A nanobody against a TNase-like domain-containing protein

The surface this nanobody covers, on a TNase-like domain-containing protein from Alphaproteobacteria, combines a short strand near the N-terminus with the end of a helix and the loop beyond it. It offers aliphatic side chains, exposed backbone and a few polar groups.

Target sequence: MFSSLILLAAASQCVAYVHDGDTLKRCDGQRLRLALIDAPEVAGSPSCQPRKRTTHWCDNAKGQAAKAALQRFMASGPVTIKYIGQQDFYGRPLVKVIVDGKDAGDYLIARGLARRWAR

Starting nanobody: EVQLLESGGGEVQPGGSLRLSCAASGFTSSFNNMHWYRQAPGKQREWVSTILLNGITSYASSVKGRFTISRDNAKNTLYLQMSSLRAEDTAVYYCAKAEGAFALEGSLAYWGQGTLVTVKP

In silico complex, binder last:
Amino acid sequence: MFSSLILLAAASQCVAYVHDGDTLKRCDGQRLRLALIDAPEVAGSPSCQPRKRTTHWCDNAKGQAAKAALQRFMASGPVTIKYIGQQDFYGRPLVKVIVDGKDAGDYLIARGLARRWAR
Amino acid sequence: EVQLLESGGGEVQPGGSLRLSCAASGFTSSFNNMHWYRQAPGKQREWVSTILLNGITSYASSVKGRFTISRDNAKNTLYLQMSSLRAEDTAVYYCAKAEGAFALEGSLAYWGQGTLVTVKP
Repeated sequence: MFSSLILLAAASQCVAYVHDGDTLKRCDGQRLRLALIDAPEVAGSPSCQPRKRTTHWCDNAKGQAAKAALQRFMASGPVTIKYIGQQDFYGRPLVKVIVDGKDAGDYLIARGLARRWAR
Repeated sequence: EVQLLESGGGEVQPGGSLRLSCAASGFTSSFNNMHWYRQAPGKQREWVSTILLNGITSYASSVKGRFTISRDNAKNTLYLQMSSLRAEDTAVYYCAKAEGAFALEGSLAYWGQGTLVTVKP
């Protein structure tokens, strides 16, 4: 029995890709936000359209580096995603990403590829 | 349907070497993001090594420096070269493909039947 139960478990624990340095996309399409950090937005991000209003950290070179670093961190061993039970302002679940007891957000901040989001 | 078949297991003396293979079939796209796991008698299955599509490799601390993961995408085959084998490496070895890109806890999609490695005392 290859059952619906097994498929549901796999989908809920499945990351399709790293979207950018602070955002993951699950295999079911849900976006996840790394808790309490901010990584630079990459070129083409809706938040970083040319001209006009932004308070977002827009830096394509650092954004690409942060994305790549998060990919490498998550590849470095078995990944645990901890849902902290809250959502960000845009309704994305907030998560901690842990590999070998180490937090992805701390890893990125230590490398200058993310910064602690205020409060 | 995706199928994975491990081979290359056997008995070996301590300090010896073995090369495990995992033949993959039924994939409709690139052979990507593959893992080795092992399960010793009476123990939980444990992660051993990962290779990502972009070539990044990683290893459990207990095997780092002794095992090497690799793949041949043209043959849809994953390998584990094991050297300096120890009694504690005795286990059934499985290749696996998790759903998605990474080895998330609980994201099991496809497993082989396993190949037994016995390191004689």

All structures here are computed, so every effect on binding is a prediction rather than a measurement. Numbering runs sequentially along each chain, not by an antibody scheme.

At the start, the binder's CDR3 lies across target residues V15 and V79, while CDR2 and framework W47 cover the target from R72 to P78. Each step makes substitutions in the best design so far and is judged against it.

The first step, L104D in CDR3, makes predicted affinity much lower. The leucine rests against target Q13, V15, V79 and I81, and with aspartate the binder cannot be placed reliably. Burying a charge on this mostly nonpolar patch is probably costly.

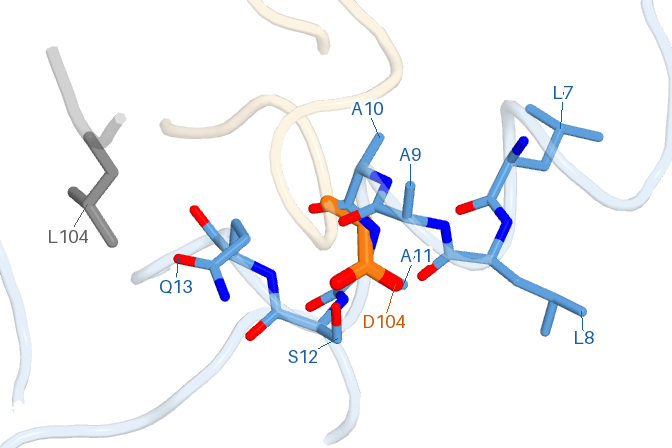
L104D laid onto the earlier pose, with the old side chain gray, the new one orange and target residues L7 to Q13 blue. The close-ups each come from a single predicted structure, whose polar contacts are dashed; the text counts only contacts that most of the models share.

With I56D in CDR2, predicted affinity is also much lower. The isoleucine leans on target R72. Aspartate might seem a natural partner for arginine, but no convincing pose emerges, perhaps because the useful contact is with the arginine's aliphatic stem.

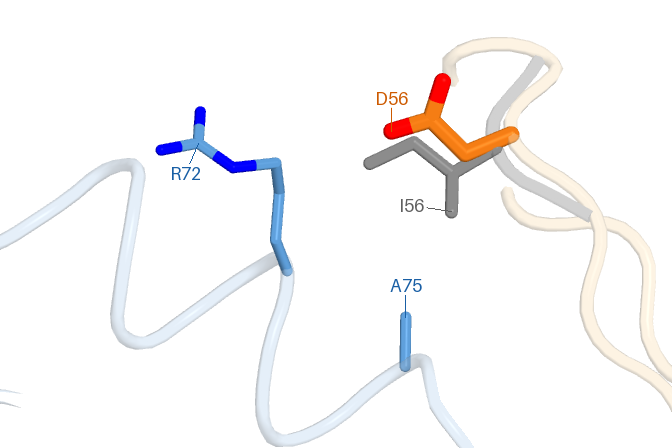
I56D laid onto the earlier pose, beside target R72 and A75.

F102V in CDR3 gives far lower predicted affinity. The ring spans target V15, V18, M74 and A75, joining the strand region to the helix. Valine is probably too short to do this, and the binder's position becomes uncertain.

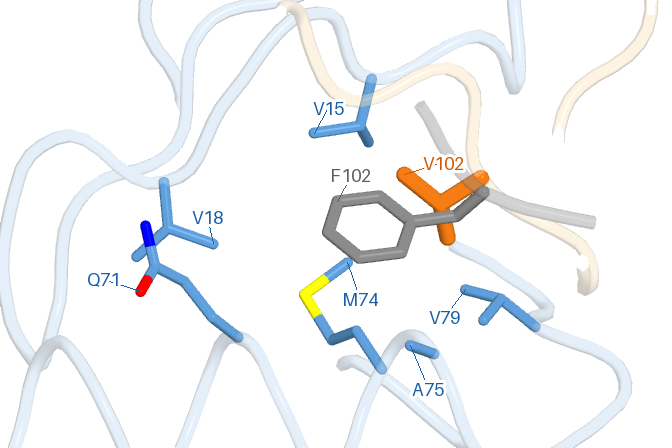
F102V among target V15, V18, M74 and A75.

Combining A101G and L104V in CDR3 makes predicted affinity higher, and both are kept. Glycine retains the backbone hydrogen bond to target V15, and valine touches the same residues as leucine. Smaller side chains may let the loop sit more comfortably, but the contacts do not explain the gain or single out either substitution.

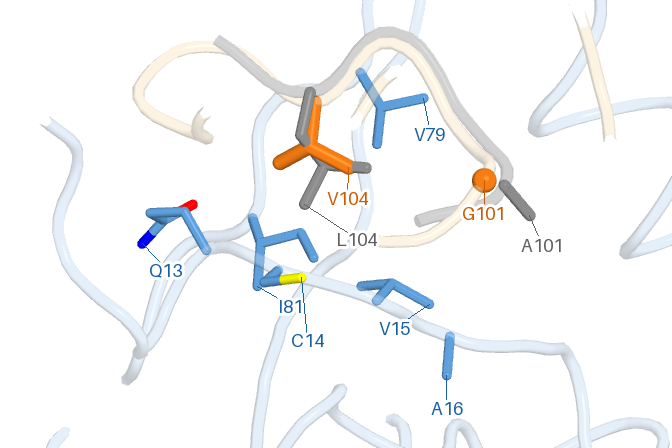
A101G and L104V with target Q13 to A16, V79 and I81.

For F102L with S107Q, both in CDR3, predicted affinity is much lower. Beforehand, the ring meets target V15, Y17, V18 and M74, and the serine meets Q13; afterward there is no dependable pose. Losing the ring is a plausible cause, though the glutamine may contribute.

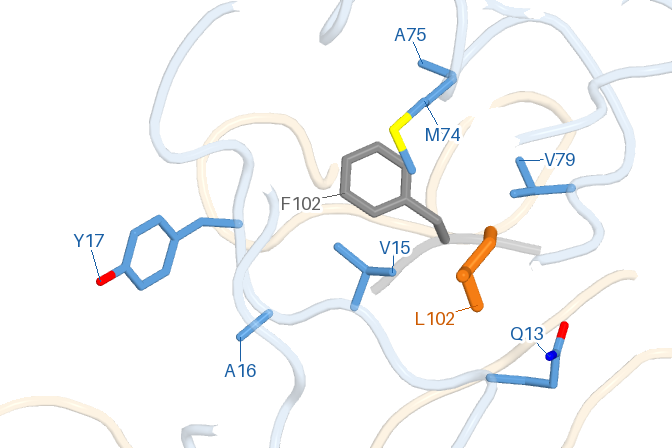
F102L near target V15, Y17, M74 and A75.

The CDR2 pair L53Y and N54S leaves predicted affinity far lower. The leucine has no persistent contact, whereas the asparagine hydrogen-bonds to target Q71. The variant finds no clear placement, so the shorter reach of serine and the bulk of tyrosine both remain suspects.

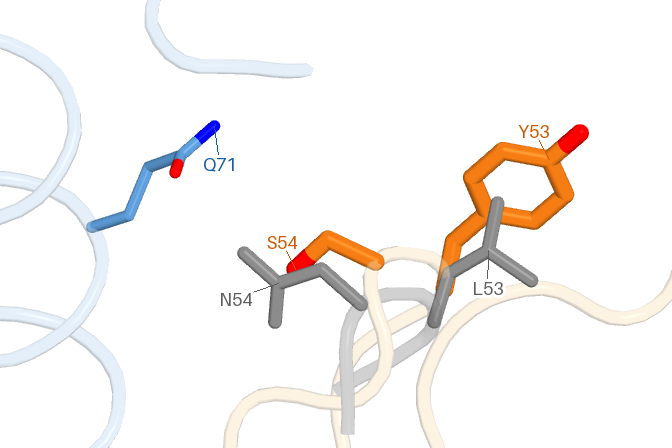
L53Y and N54S beside target Q71.

Next come G106A and Y110K in CDR3, and predicted affinity is lower. Both original residues only graze the target's N-terminal segment; lysine still does, while alanine makes no lasting contact. Binder Y37 and A96 pick up target L7, but binder V104 loses Q13, V15 and V79, suggesting a shift away from the original patch.

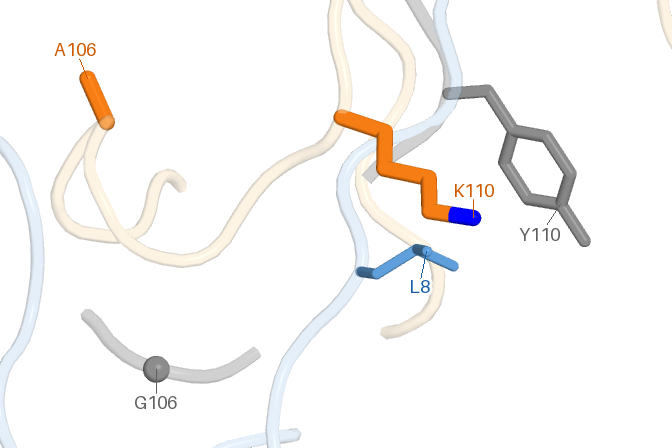
G106A and Y110K near target L8, with the old binder laid onto the new pose.

A103V in CDR3 brings higher predicted affinity and is carried forward. The backbone hydrogen bond to target V79 stays, and the larger side chain now reaches P78, a nonpolar contact that plausibly explains the gain. Elsewhere in the binder, Y37 replaces W47 against that proline, and W47 takes over from L52 and S58 at target A75.

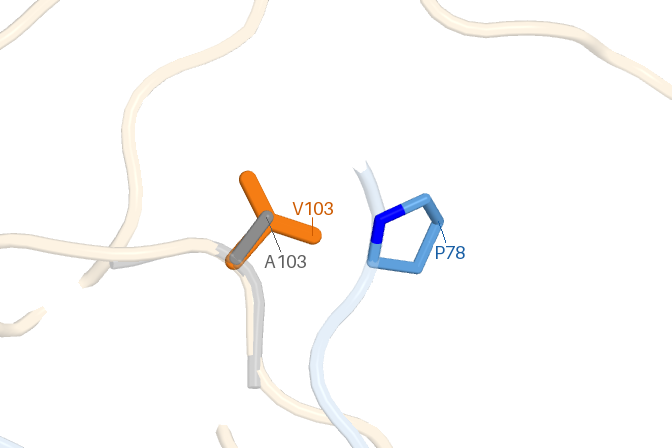
A103V beside target P78.

With E105I in CDR3, predicted affinity is about unchanged, so glutamate stays. Isoleucine preserves the backbone hydrogen bond to target V79 and adds packing against P78, but binder V104 loses target I81. These effects may cancel.

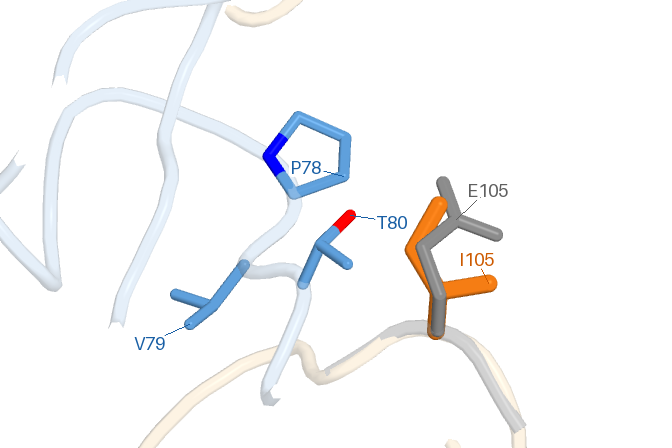
E105I with target P78, V79 and T80.

Pairing F102V with V104I in CDR3 sends predicted affinity far lower. The original residues together cover the hydrophobic patch around target V15, and the variant has no trustworthy pose. Since F102V was already damaging alone, this says little about isoleucine at 104.

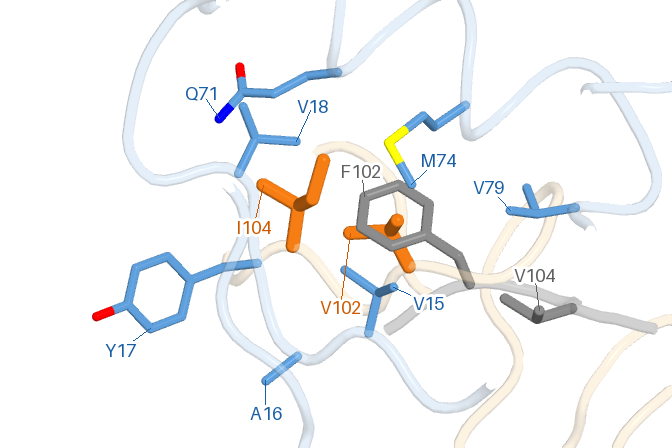
F102V and V104I among target V15 to V18, M74 and V79.

When T50S in CDR2 accompanies F102D, predicted affinity is again much lower. The threonine touches target A75 and hydrogen-bonds to its backbone, but the variant cannot be positioned with confidence. Replacing the ring with a charge on a nonpolar surface is the likelier problem, though the two effects are not separated.

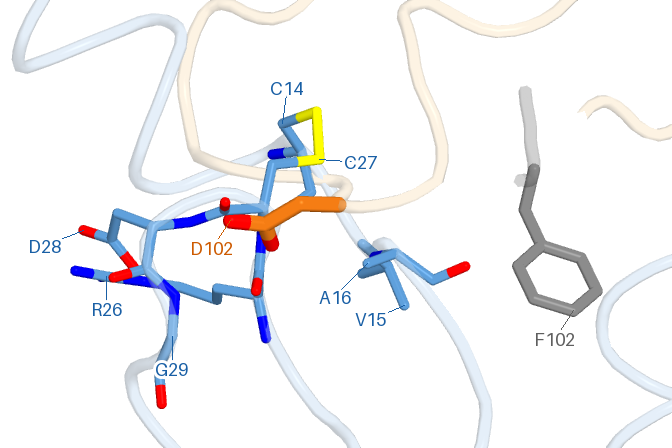
F102D laid onto the earlier pose, with target C14 to A16 and R26 to G29.

E105N in CDR3 yields lower predicted affinity. The backbone bond to target V79 survives, but binder V103 leaves target P78 and binder W47 leaves target A75. New contacts from CDR2 residues L52 and N54 apparently do not compensate. Asparagine may support an extended backbone less well than glutamate or isoleucine.

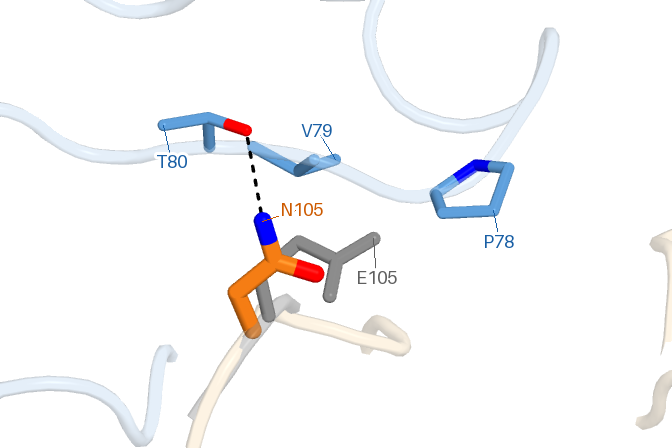
E105N with target P78, V79 and T80.

After S107D in CDR3, predicted affinity is lower. Aspartate keeps the serine's contact with target Q13 and adds C14, while binder F102 gains target Q71. The contacts do not account for the loss; partly desolvating a carboxylate might.

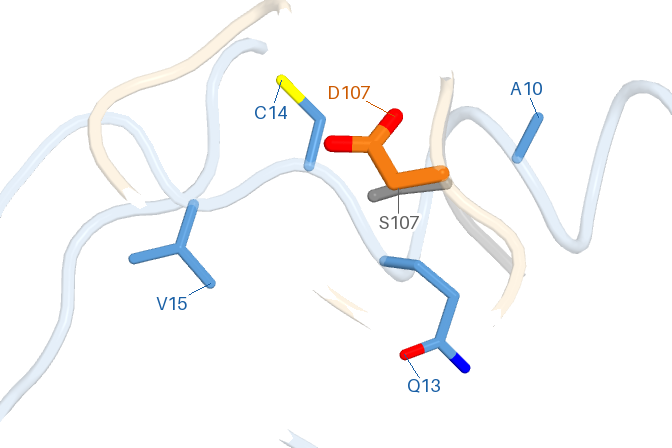
S107D near target A10, Q13, C14 and V15.

The CDR3 substitutions A98S and G101V make predicted affinity much lower. Position 98 has no stable target contact either way. Valine keeps the backbone bond to target V15 and adds packing against V15 and A16, while binder F102 trades target Y17 for Q71. A branched side chain may displace the neighboring ring, although A98S could also alter the loop.

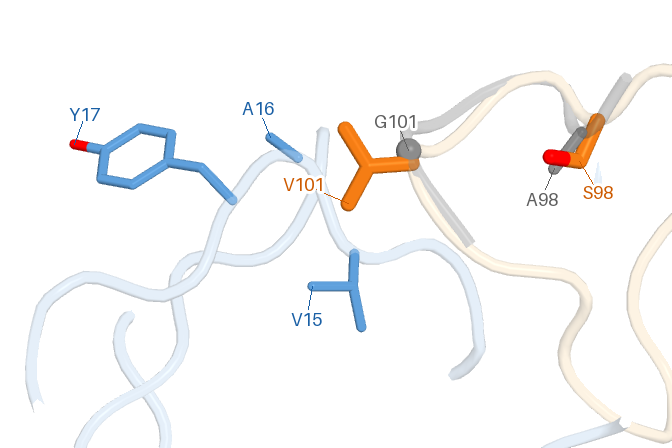
A98S and G101V with target V15, A16 and Y17.

With T50L and N54Y in CDR2, predicted affinity comes out far lower. Leucine touches target A75 and S76 but lacks the hydroxyl that bonded to the A75 backbone, and tyrosine loses the asparagine's light touch on target Q71. Binder W47 also loses its bond to A75, and binder I56 leaves target R72. New packing nearby seems a poor exchange.

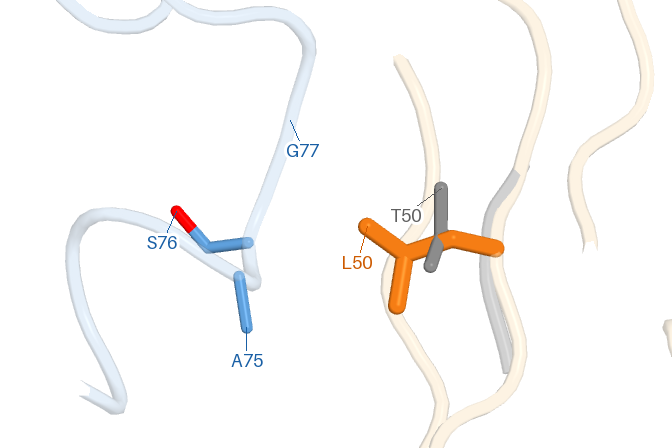
T50L beside target A75, S76 and G77, with the old binder laid onto the new pose.

Joining S58G in CDR2 to E105I gives higher predicted affinity, and both are kept. Isoleucine again adds packing against target P78, while position 58 goes from brushing target R72 to brushing A75. Binder W47 moves from A75 back to P78 in place of binder Y37, and in CDR2, L52 regains A75 and N54 hydrogen-bonds to target Q71. Because E105I alone was neutral on the same design, the glycine appears to matter, by itself or with the isoleucine, perhaps by letting CDR2 settle against the helix.

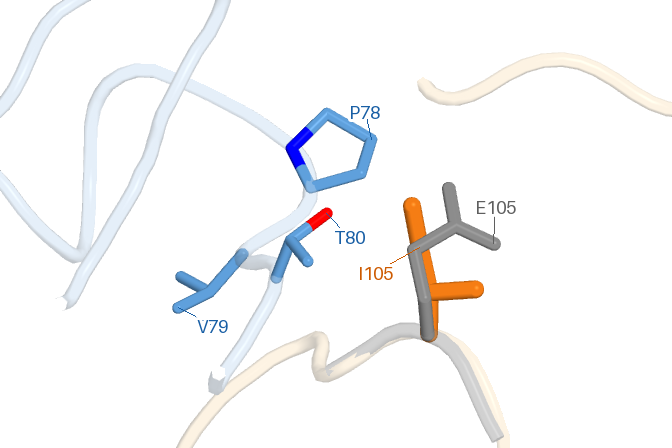
E105I beside target P78, V79 and T80.

For V104H with I105S in CDR3, predicted affinity is lower. Histidine keeps target Q13 but loses V15 and V79, and serine gives up both the P78 packing and the backbone bond to V79. Binder S107 also leaves Q13. Together, these polar substitutions seem to loosen the loop from the target.

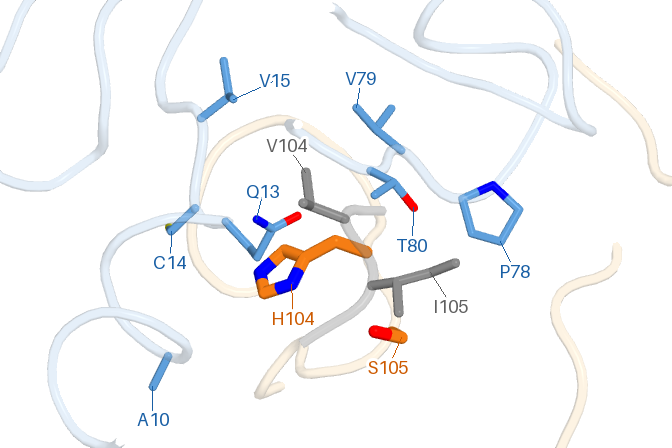
V104H and I105S with target Q13 to V15 and P78 to T80.

The best design overall carries S58G, A101G, A103V, L104V and E105I. Its predicted affinity is much higher than the starting nanobody's, and its interface is modeled with moderate confidence.

Final nanobody: EVQLLESGGGEVQPGGSLRLSCAASGFTSSFNNMHWYRQAPGKQREWVSTILLNGITGYASSVKGRFTISRDNAKNTLYLQMSSLRAEDTAVYYCAKAEGGFVVIGSLAYWGQGTLVTVKP

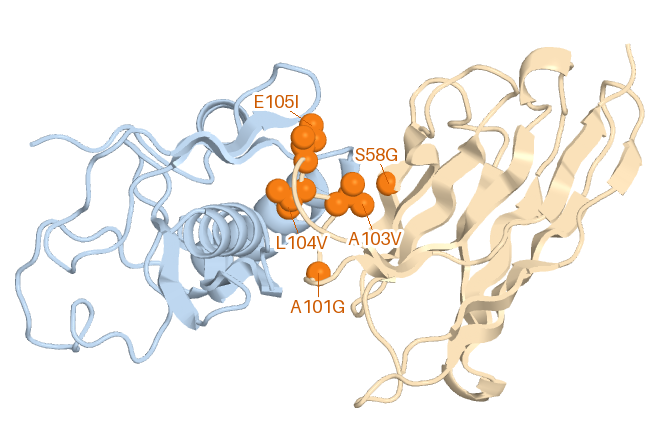
The final complex, with the target pale blue, the binder pale orange and side chains that differ from the start as orange spheres.

The predictions favor a binder whose CDR3 backbone hydrogen-bonds to target V15 through position 101 and to target V79 through 103 and 105. Along that stretch they prefer a very small residue at 101, phenylalanine at 102 between strand and helix, valine at 103 against target P78, and an aliphatic side chain at 104. Isoleucine suits 105 when paired with glycine at 58, while binder W47, T50, L52, N54 and I56 cover the helix end and adjoining loop.

They argue against shrinking F102 to valine, placing aspartate at 56, 104 or 107, and using asparagine at 105. With less certainty, since the substitutions came in pairs, they also disfavor other replacements of the ring, polar residues across 104 and 105, and added bulk at 50, 53, 54 or 101.